Side-chain changes in a minibinder against a RES domain-containing protein

The target is a RES domain-containing protein from Pseudomonadota, and the sequence here may be just one domain of it. Its binding site is made up of loops and a few strand residues.

Target sequence: MKLFRIGSSGPTWKPDDMTGAGAAAAPGRWNRPGEKVIYAAQTLAMAVLETAAHIDDGGLPLNKYVIEIDVPDDLWLGRTIVDPADLGGGWDAIPHGLASIEAGSGWYVGASSAIIELPSVIVPEERIVLINAQHADAARITTKVTRRYQYNLLFRHK

Starting binder, 93 residues: MKLVPVENEEAAVARFSNLGLNVEDASLEDLEAFEDDGNYYYAFFLNAKDSSQEFDTSKAVAPEGYEIVSLRPMVIEGRNVLDVWLRKLPGAQ

A model of the two together, with the target as the first chain:
Amino acid sequence: MKLFRIGSSGPTWKPDDMTGAGAAAAPGRWNRPGEKVIYAAQTLAMAVLETAAHIDDGGLPLNKYVIEIDVPDDLWLGRTIVDPADLGGGWDAIPHGLASIEAGSGWYVGASSAIIELPSVIVPEERIVLINAQHADAARITTKVTRRYQYNLLFRHK
Amino acid sequence: MKLVPVENEEAAVARFSNLGLNVEDASLEDLEAFEDDGNYYYAFFLNAKDSSQEFDTSKAVAPEGYEIVSLRPMVIEGRNVLDVWLRKLPGAQ
Repeated sequence: MKLFRIGSSGPTWKPDDMTGAGAAAAPGRWNRPGEKVIYAAQTLAMAVLETAAHIDDGGLPLNKYVIEIDVPDDLWLGRTIVDPADLGGGWDAIPHGLASIEAGSGWYVGASSAIIELPSVIVPEERIVLINAQHADAARITTKVTRRYQYNLLFRHK
Repeated sequence: MKLVPVENEEAAVARFSNLGLNVEDASLEDLEAFEDDGNYYYAFFLNAKDSSQEFDTSKAVAPEGYEIVSLRPMVIEGRNVLDVWLRKLPGAQ
């Protein structure tokens, strides 16, 4: 199974970092501070859209890369799947609240699977994927930086 | 970090194309400049003439007026590249 992520290069980190340190330091809607997860998507287009939602004119590095994540088939088949009906009200709140955090953190702490599939808030008909970097099976997941991605092609006011 | 314009790109490319690396005829691509908390950075790729040759960064030398923040060998589309981050030292051009 192939997943996609838009990663950034920085002075102190690789764009294909699989330690989950980025999300642990700056949590998303599905993880608590200190929880080492990697946010990904099943399609490149979805990874692009999910990352674009956090771009602003003065805040985000523009040094972005397409990351391919190769998941062994048995790990993918053993993933946790969460549907919107399984989530508490307000899972899709902006800014995010406890409902989504508790769902993701519960999966992370429980360590029942290396991978969870969750609904996207941006495109509710689509899915996002989290990887638990601390799960014993995470070492079997490999990555590849395929190319640079330039968001300037989407946004005309650079 | 905030993306900023690269002033005098040709001079910057010439300055940064040779880090004393053990890879012949490296070329520089994707030069970008960033500002963060009063620091000024350059980021770019170096490509080896032989795309299968791995970079040896142990003897890298910073350009005058700059420090090397990181050198990261990477593989992009089967090609060995070096991801470079430099910081401009105070008073440099």

In the starting complex, the binder's strands meet the target loop from Ser9 to Pro15 and a patch of target strand residues: Tyr65, Val145, Arg147 and Arg148. All structures and outcomes here are computed rather than measured, so treat them as plausible estimates. Each mutant is built on, and compared with, the best design so far, called the baseline. Residues belong to the binder unless marked as the target's.

1. The change p.Trp85Lys replaces a strand 5 tryptophan that hydrogen-bonds to target Ser9 and lies against target Ser9, Gly10 and Pro11. The mutant scores below the baseline and cannot be placed reliably on the target. A flexible, charged lysine is probably a poor substitute for a broad ring against this loop.

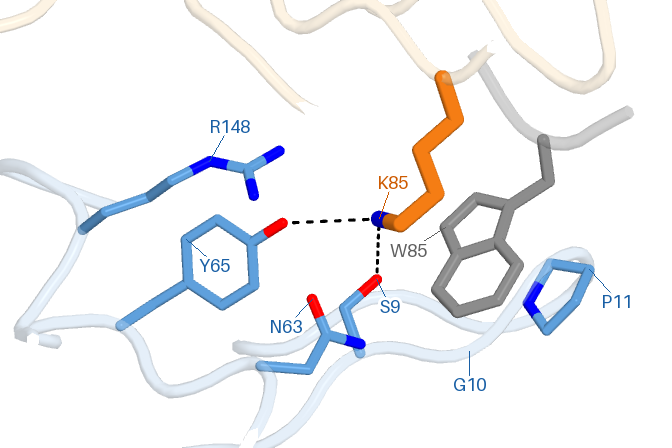
The p.Trp85Lys site beside target Ser9, Gly10 and Pro11, with the old side chain gray, the new one orange and target residues blue. In every panel, a dashed line is a polar contact in that particular model; some don't hold up in repeat predictions, and the text doesn't count them.

2. On strand 4, p.Val69Tyr enlarges a residue that rests against target Pro11. This underperforms in silico, and the binder's position becomes uncertain. The space beside the proline may suit a compact valine better than a long aromatic group.

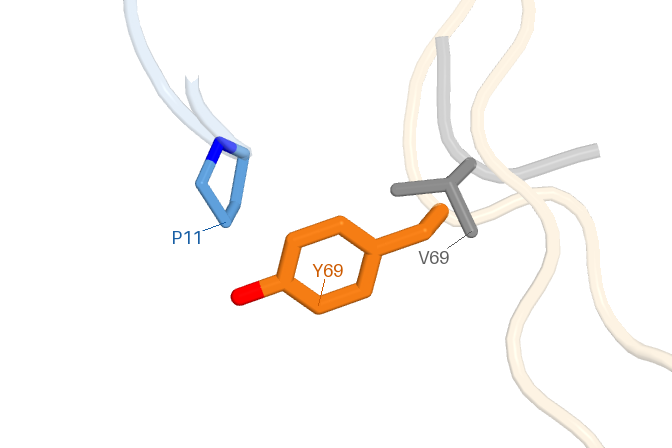
The p.Val69Tyr site with target Pro11.

3. This mutant combines p.Lys2Tyr, p.Phe45Arg and p.Glu77Trp. Phe45 on strand 3 contacts target Tyr65; in the loops, Lys2 has no lasting partner and Glu77 grazes target Thr146 and Arg147. The set is predicted to destabilize the complex. No dependable binding mode emerges. An arginine near target Arg148 could be repelled, but the three effects cannot be separated.

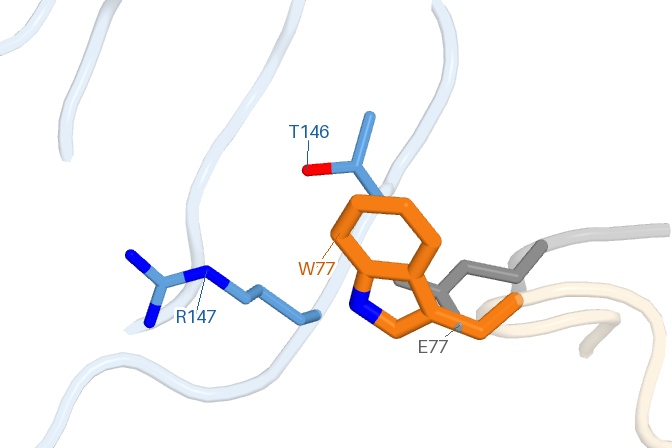
The p.Glu77Trp site with target Thr146 and Arg147.

4. Here p.Val69Phe, p.Arg72Gln and p.Trp85Ile come together. Val69 and Trp85 both meet target Pro11, while Arg72 on strand 4 hydrogen-bonds to the backbone of target Gly10, Pro11 and Trp13. The result scores below the baseline, with no clear docking arrangement. Altering three contacts with one loop may remove too much support at once.

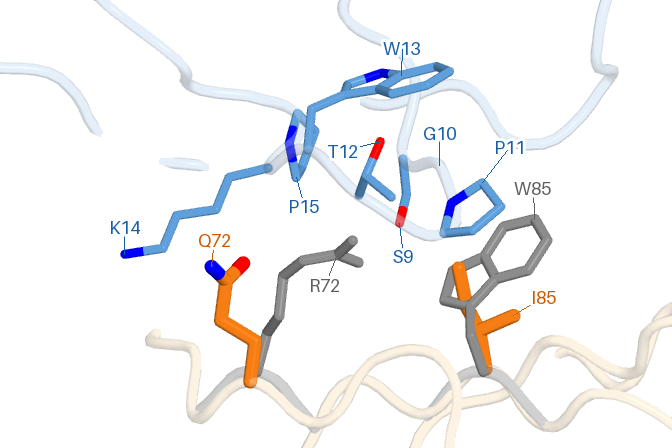
The changes p.Arg72Gln and p.Trp85Ile, overlaid on the earlier design's pose, with target Ser9 to Pro15.

5. With p.Ser70Ala, strand 4 loses a hydroxyl from a residue that only brushes target Gly10 and Pro11. The modelled interface improves greatly, and this becomes the baseline. Ala70 makes just a glancing contact with target Pro11, so the contacts do not explain the gain. One possibility is that a methyl group is easier to shield from water here than a hydroxyl.

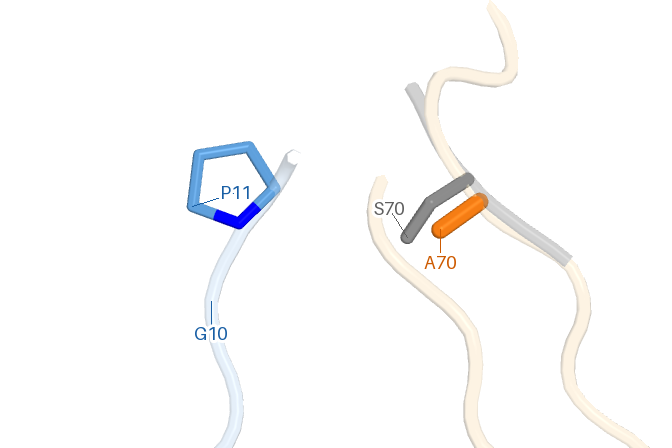
The p.Ser70Ala site with target Gly10 and Pro11.

6. The change p.Trp85Tyr puts a different aromatic ring where tryptophan covers target Ser9 to Pro11. It scores far below the baseline, and the binder has no well-defined placement. Aromatic character alone seems insufficient, which suggests that the indole's size and hydrogen-bond geometry matter.

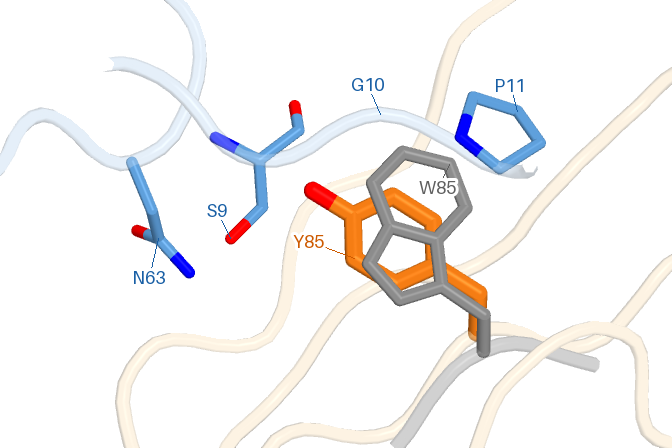
The p.Trp85Tyr site with target Ser9, Gly10, Pro11 and Asn63.

7. In p.Ile76Gln, an amide replaces a strand 4 side chain nestled against target Tyr65, Val145 and Arg147. The modelled interface deteriorates. Gln76 only skims target Tyr65, Thr146 and Arg148, and Met1 loses contact with target Trp13, although Arg72 gains a hydrogen bond to target Ser9. The tyrosine and valine patch probably prefers a nonpolar partner.

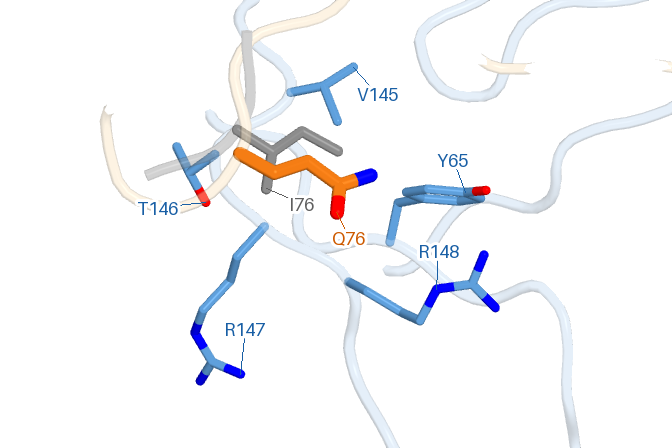
The p.Ile76Gln site with target Tyr65 and Val145 to Arg148.

8. This mutant pairs p.Leu3Arg with p.Ile76Leu. Leu3, in a loop, hardly reaches target Gly58, while Ile76 sits on target Tyr65, Val145 and Arg147. The pair outperforms the baseline in silico, and both changes are kept. Arg3 forms a salt bridge with target Asp56, hydrogen-bonds to the backbone of target Gly58, Gly59 and Leu60, and leans on target Pro61. Leu76 retains the isoleucine's partners and adds target Arg148, while Met74 loses target Pro15. The arginine's hold on a second loop is a plausible cause, though this mutant does not isolate it.

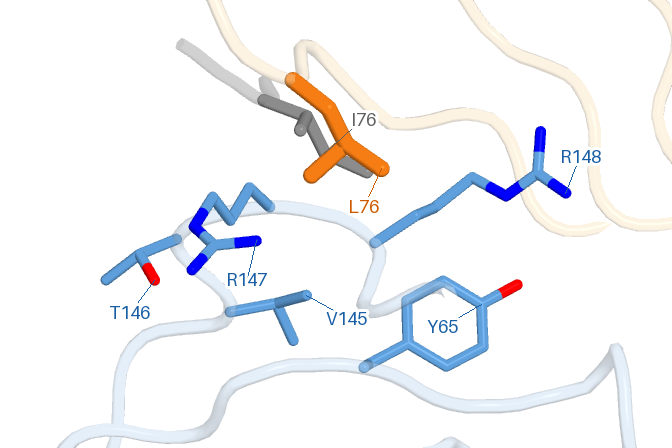
The p.Ile76Leu site with target Tyr65 and Val145 to Arg148.

9. Next come p.Phe45Leu, p.Asn47Ile and p.Lys49Ala. On strand 3, Phe45 contacts target Tyr65 and Arg148, and Asn47 grazes that arginine; loop residue Lys49 has no consistent partner. Together they are predicted to stabilize the complex, and all three enter the baseline. Leu45 keeps only target Arg148, Ile47 still just grazes it, and Ala49 stays unengaged. Asp30 and Glu32 lose hydrogen bonds to target Gln150 and Asn63, respectively, and Leu76 loses target Arg147. These contacts do not account for the improvement.

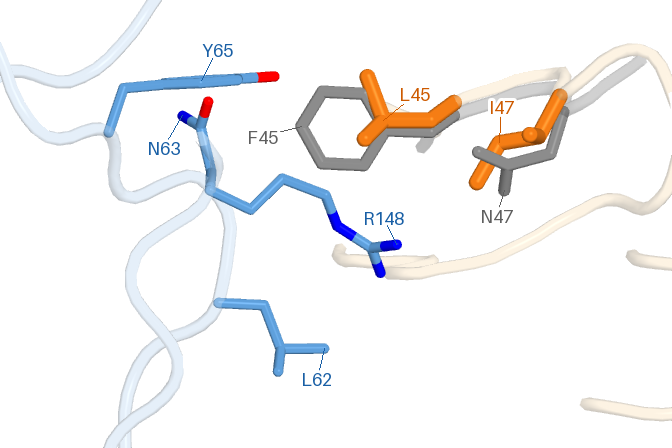
The changes p.Phe45Leu and p.Asn47Ile with target Leu62, Asn63, Tyr65 and Arg148.

10. The changes p.Glu32Gln and p.Arg72Tyr affect two residues that hydrogen-bond to target backbone: Glu32 on strand 2 at target Leu62, and Arg72 at target Gly10, Pro11 and Trp13. The mutant scores about level with the baseline, which stays. Gln32 preserves the glutamate's contacts. Tyr72 bonds to the backbone of target Gly10 and Trp13 and lies against target Ser9 and Trp13 to Pro15. Met74 also picks up target Val145, and Asp83 bonds to target Tyr65. Wider packing may offset the missing bond to the proline.

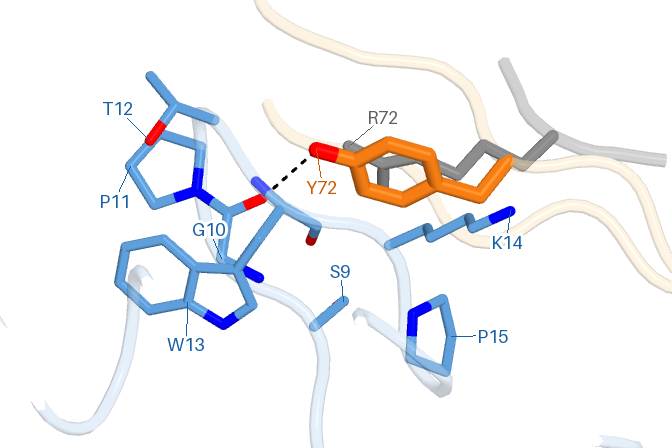
The p.Arg72Tyr site with target Ser9 to Pro15.

11. Here p.Arg72Tyr, at the same target loop, accompanies p.Asp83Glu, which lengthens a strand 5 residue hydrogen-bonded to target Ser9. This combination underperforms in silico. Tyr72 behaves as before, Glu83 bonds to target Ser9 and Tyr65, and Ala70 settles against target Pro11, but Trp85 loses its bond to target Ser9. Since mutant 10 tolerates the tyrosine, the longer acid is the likelier cause, perhaps by disturbing the arrangement around that serine.

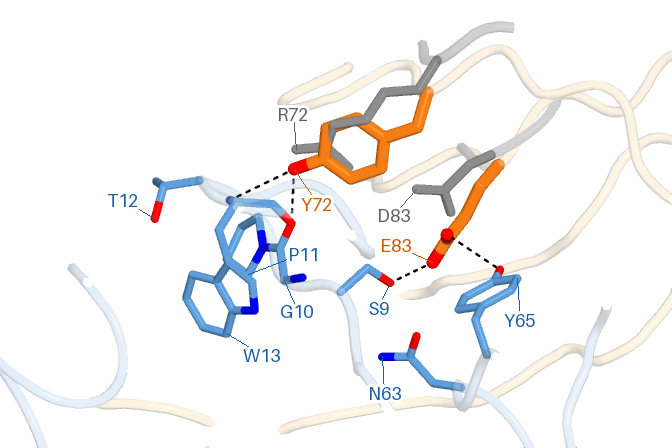
The changes p.Arg72Tyr and p.Asp83Glu with target Ser9 to Trp13, Asn63 and Tyr65.

12. Both p.Glu29Arg and p.Leu45Phe alter partners of target Arg148, which forms a salt bridge with Glu29 on strand 1 and touches Leu45. Predicted stability is essentially unchanged, and neither is kept. Arg29 finds no steady partner, while Phe45 still meets target Arg148. Asp30 gains packing against that arginine and Glu32 bonds to the backbone of target Asn63, possibly compensating for the lost bridge.

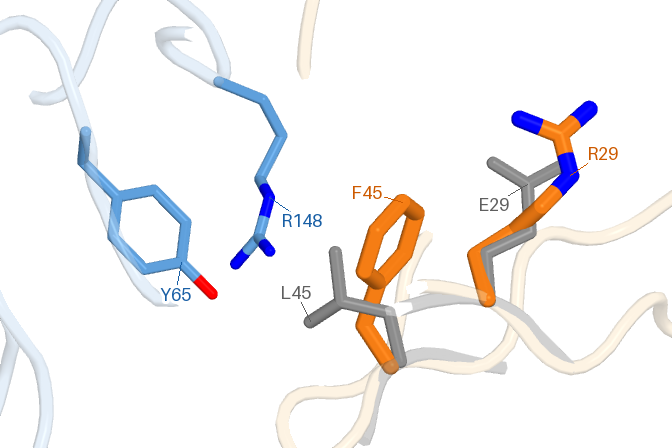
The changes p.Leu45Phe and p.Glu29Arg with target Tyr65 and Arg148.

13. This mutant carries p.Tyr41Phe, p.Ala70Gly and p.Asp83Gln. Tyr41 on strand 3 rests on target Pro11, Ala70 brushes it, and Asp83 bonds to target Ser9. The modelled interface deteriorates sharply. Yet those contacts all survive, and Gln83, Glu32 and Trp85 each add a hydrogen bond, so the contacts offer no explanation. Glycine may loosen strand 4, or the missing charge or hydroxyl may matter.

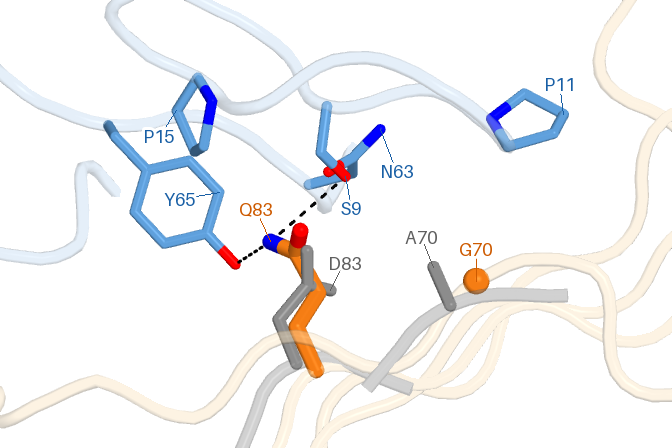
The changes p.Asp83Gln and p.Ala70Gly with target Ser9, Pro11 and Tyr65.

14. The changes p.Arg72Trp, p.Asp83Val and p.Trp85Tyr replace three residues that hydrogen-bond to the target between Ser9 and Trp13. The mutant scores far below the baseline. Trp72 and Tyr85 both bond to the loop and lie along it, but Val83 makes only faint contact. Arg3 also loses its bond to target Gly59, and Asp30 its contact with target Leu62, while Ala70 and Leu76 gain some packing. Mutant 6 makes Tyr85 a suspect, and losing the aspartate's bond may add to the cost.

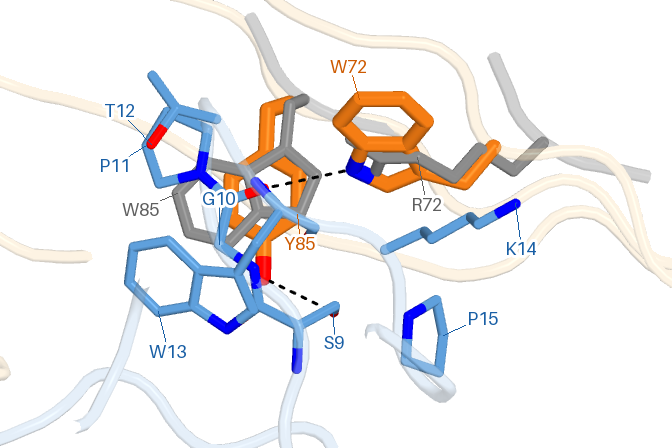
The changes p.Arg72Trp and p.Trp85Tyr with target Ser9 to Pro15.

15. With p.Leu76Ile, the starting residue returns where leucine touches target Tyr65 and Val145. The two designs perform alike in silico, so leucine stays. Ile76 holds both contacts and adds target Arg147. Either branched hydrophobic residue appears to fit, which points to Arg3 as the main contributor in mutant 8, although the surrounding sequence now differs.

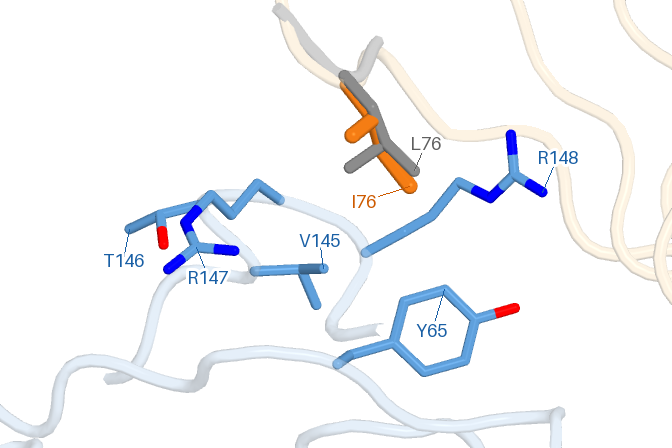
The p.Leu76Ile site with target Tyr65 and Val145 to Arg148.

16. On its own, p.Arg72Tyr replaces the arginine that bonds to the target loop's backbone and lies against target Trp13 and Lys14. The modelled interface is about as good as before, and the baseline stands. Tyr72 repeats its contacts from mutant 10, and Asp83 again bonds to target Tyr65. A positive charge seems unnecessary here, which strengthens the case against Glu83 in mutant 11.

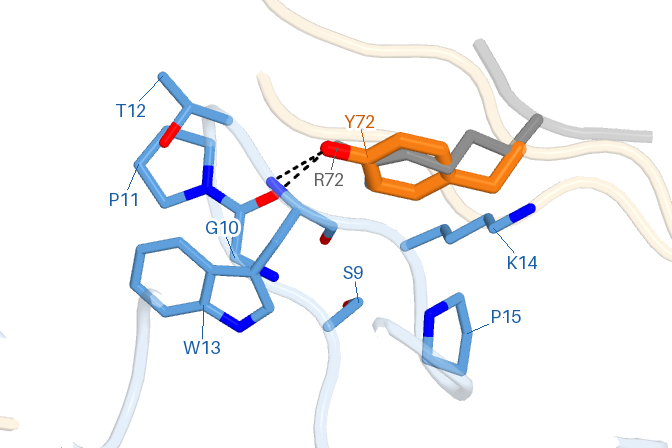
The p.Arg72Tyr site beside the target loop from Ser9 to Pro15.

17. The change p.Glu77Asp shortens a loop residue that leans on target Arg147. It scores roughly even with the baseline and is not adopted. Asp77 only just reaches target Thr146 and Arg147, suggesting that the glutamate's packing contributes little.

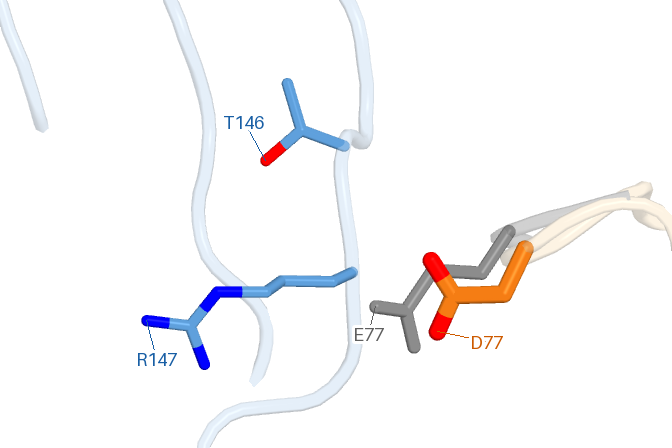
The p.Glu77Asp site with target Thr146 and Arg147.

18. Two lysines enter through p.Arg3Lys and p.Leu76Lys. Arg3 bonds to the backbone of target Gly58 to Leu60, and Leu76 covers target Tyr65 and Val145. The pair is predicted to destabilize the complex severely, and no trustworthy placement results. Lysine probably cannot reproduce arginine's spread of hydrogen bonds, and a charge would suit the nonpolar patch poorly, but either change could dominate.

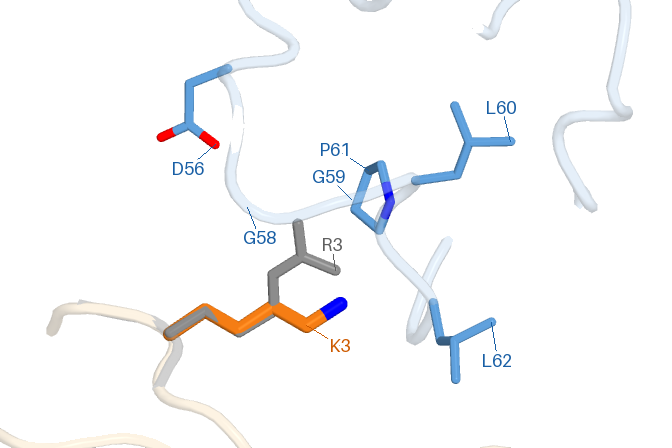
The change p.Arg3Lys, overlaid on the earlier design's pose, with target Asp56 and Gly58 to Leu62.

The best design overall is mutant 9, which carries p.Leu3Arg, p.Phe45Leu, p.Asn47Ile, p.Lys49Ala, p.Ser70Ala and p.Ile76Leu. It scores far above the start, and its interface is predicted with confidence.

Final sequence: MKRVPVENEEAAVARFSNLGLNVEDASLEDLEAFEDDGNYYYAFLLIAADSSQEFDTSKAVAPEGYEIVALRPMVLEGRNVLDVWLRKLPGAQ

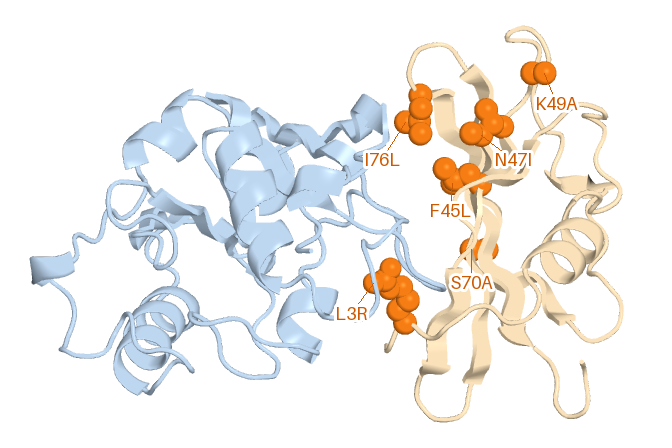
The whole final complex, with the target pale blue, the binder pale orange and side chains that differ from the start as orange spheres.

The predictions favor a close fit around the target loop from Ser9 to Pro15. That means tryptophan at binder position 85, probably a short aspartate at 83 for target Ser9, and Tyr41 and a compact Val69 against target Pro11. Alanine is strongly preferred to serine at 70. Position 72 accepts arginine or tyrosine, both of which pack along the loop and hydrogen-bond to its backbone.

Elsewhere, the predictions favor leucine or isoleucine at 76 against target Tyr65 and Val145, and apparently arginine at 3 for the backbone of target Gly58 to Leu60. Glu29, Asp30 and Leu45 surround target Arg148, though positions 29 and 45, like 32 and 77, show some latitude. The changes to avoid are lysine or tyrosine at 85, a bulky ring at 69 and polar side chains at 76. Extra hydrogen bonds alone are a poor guide, since several mutants gain them and still underperform in silico.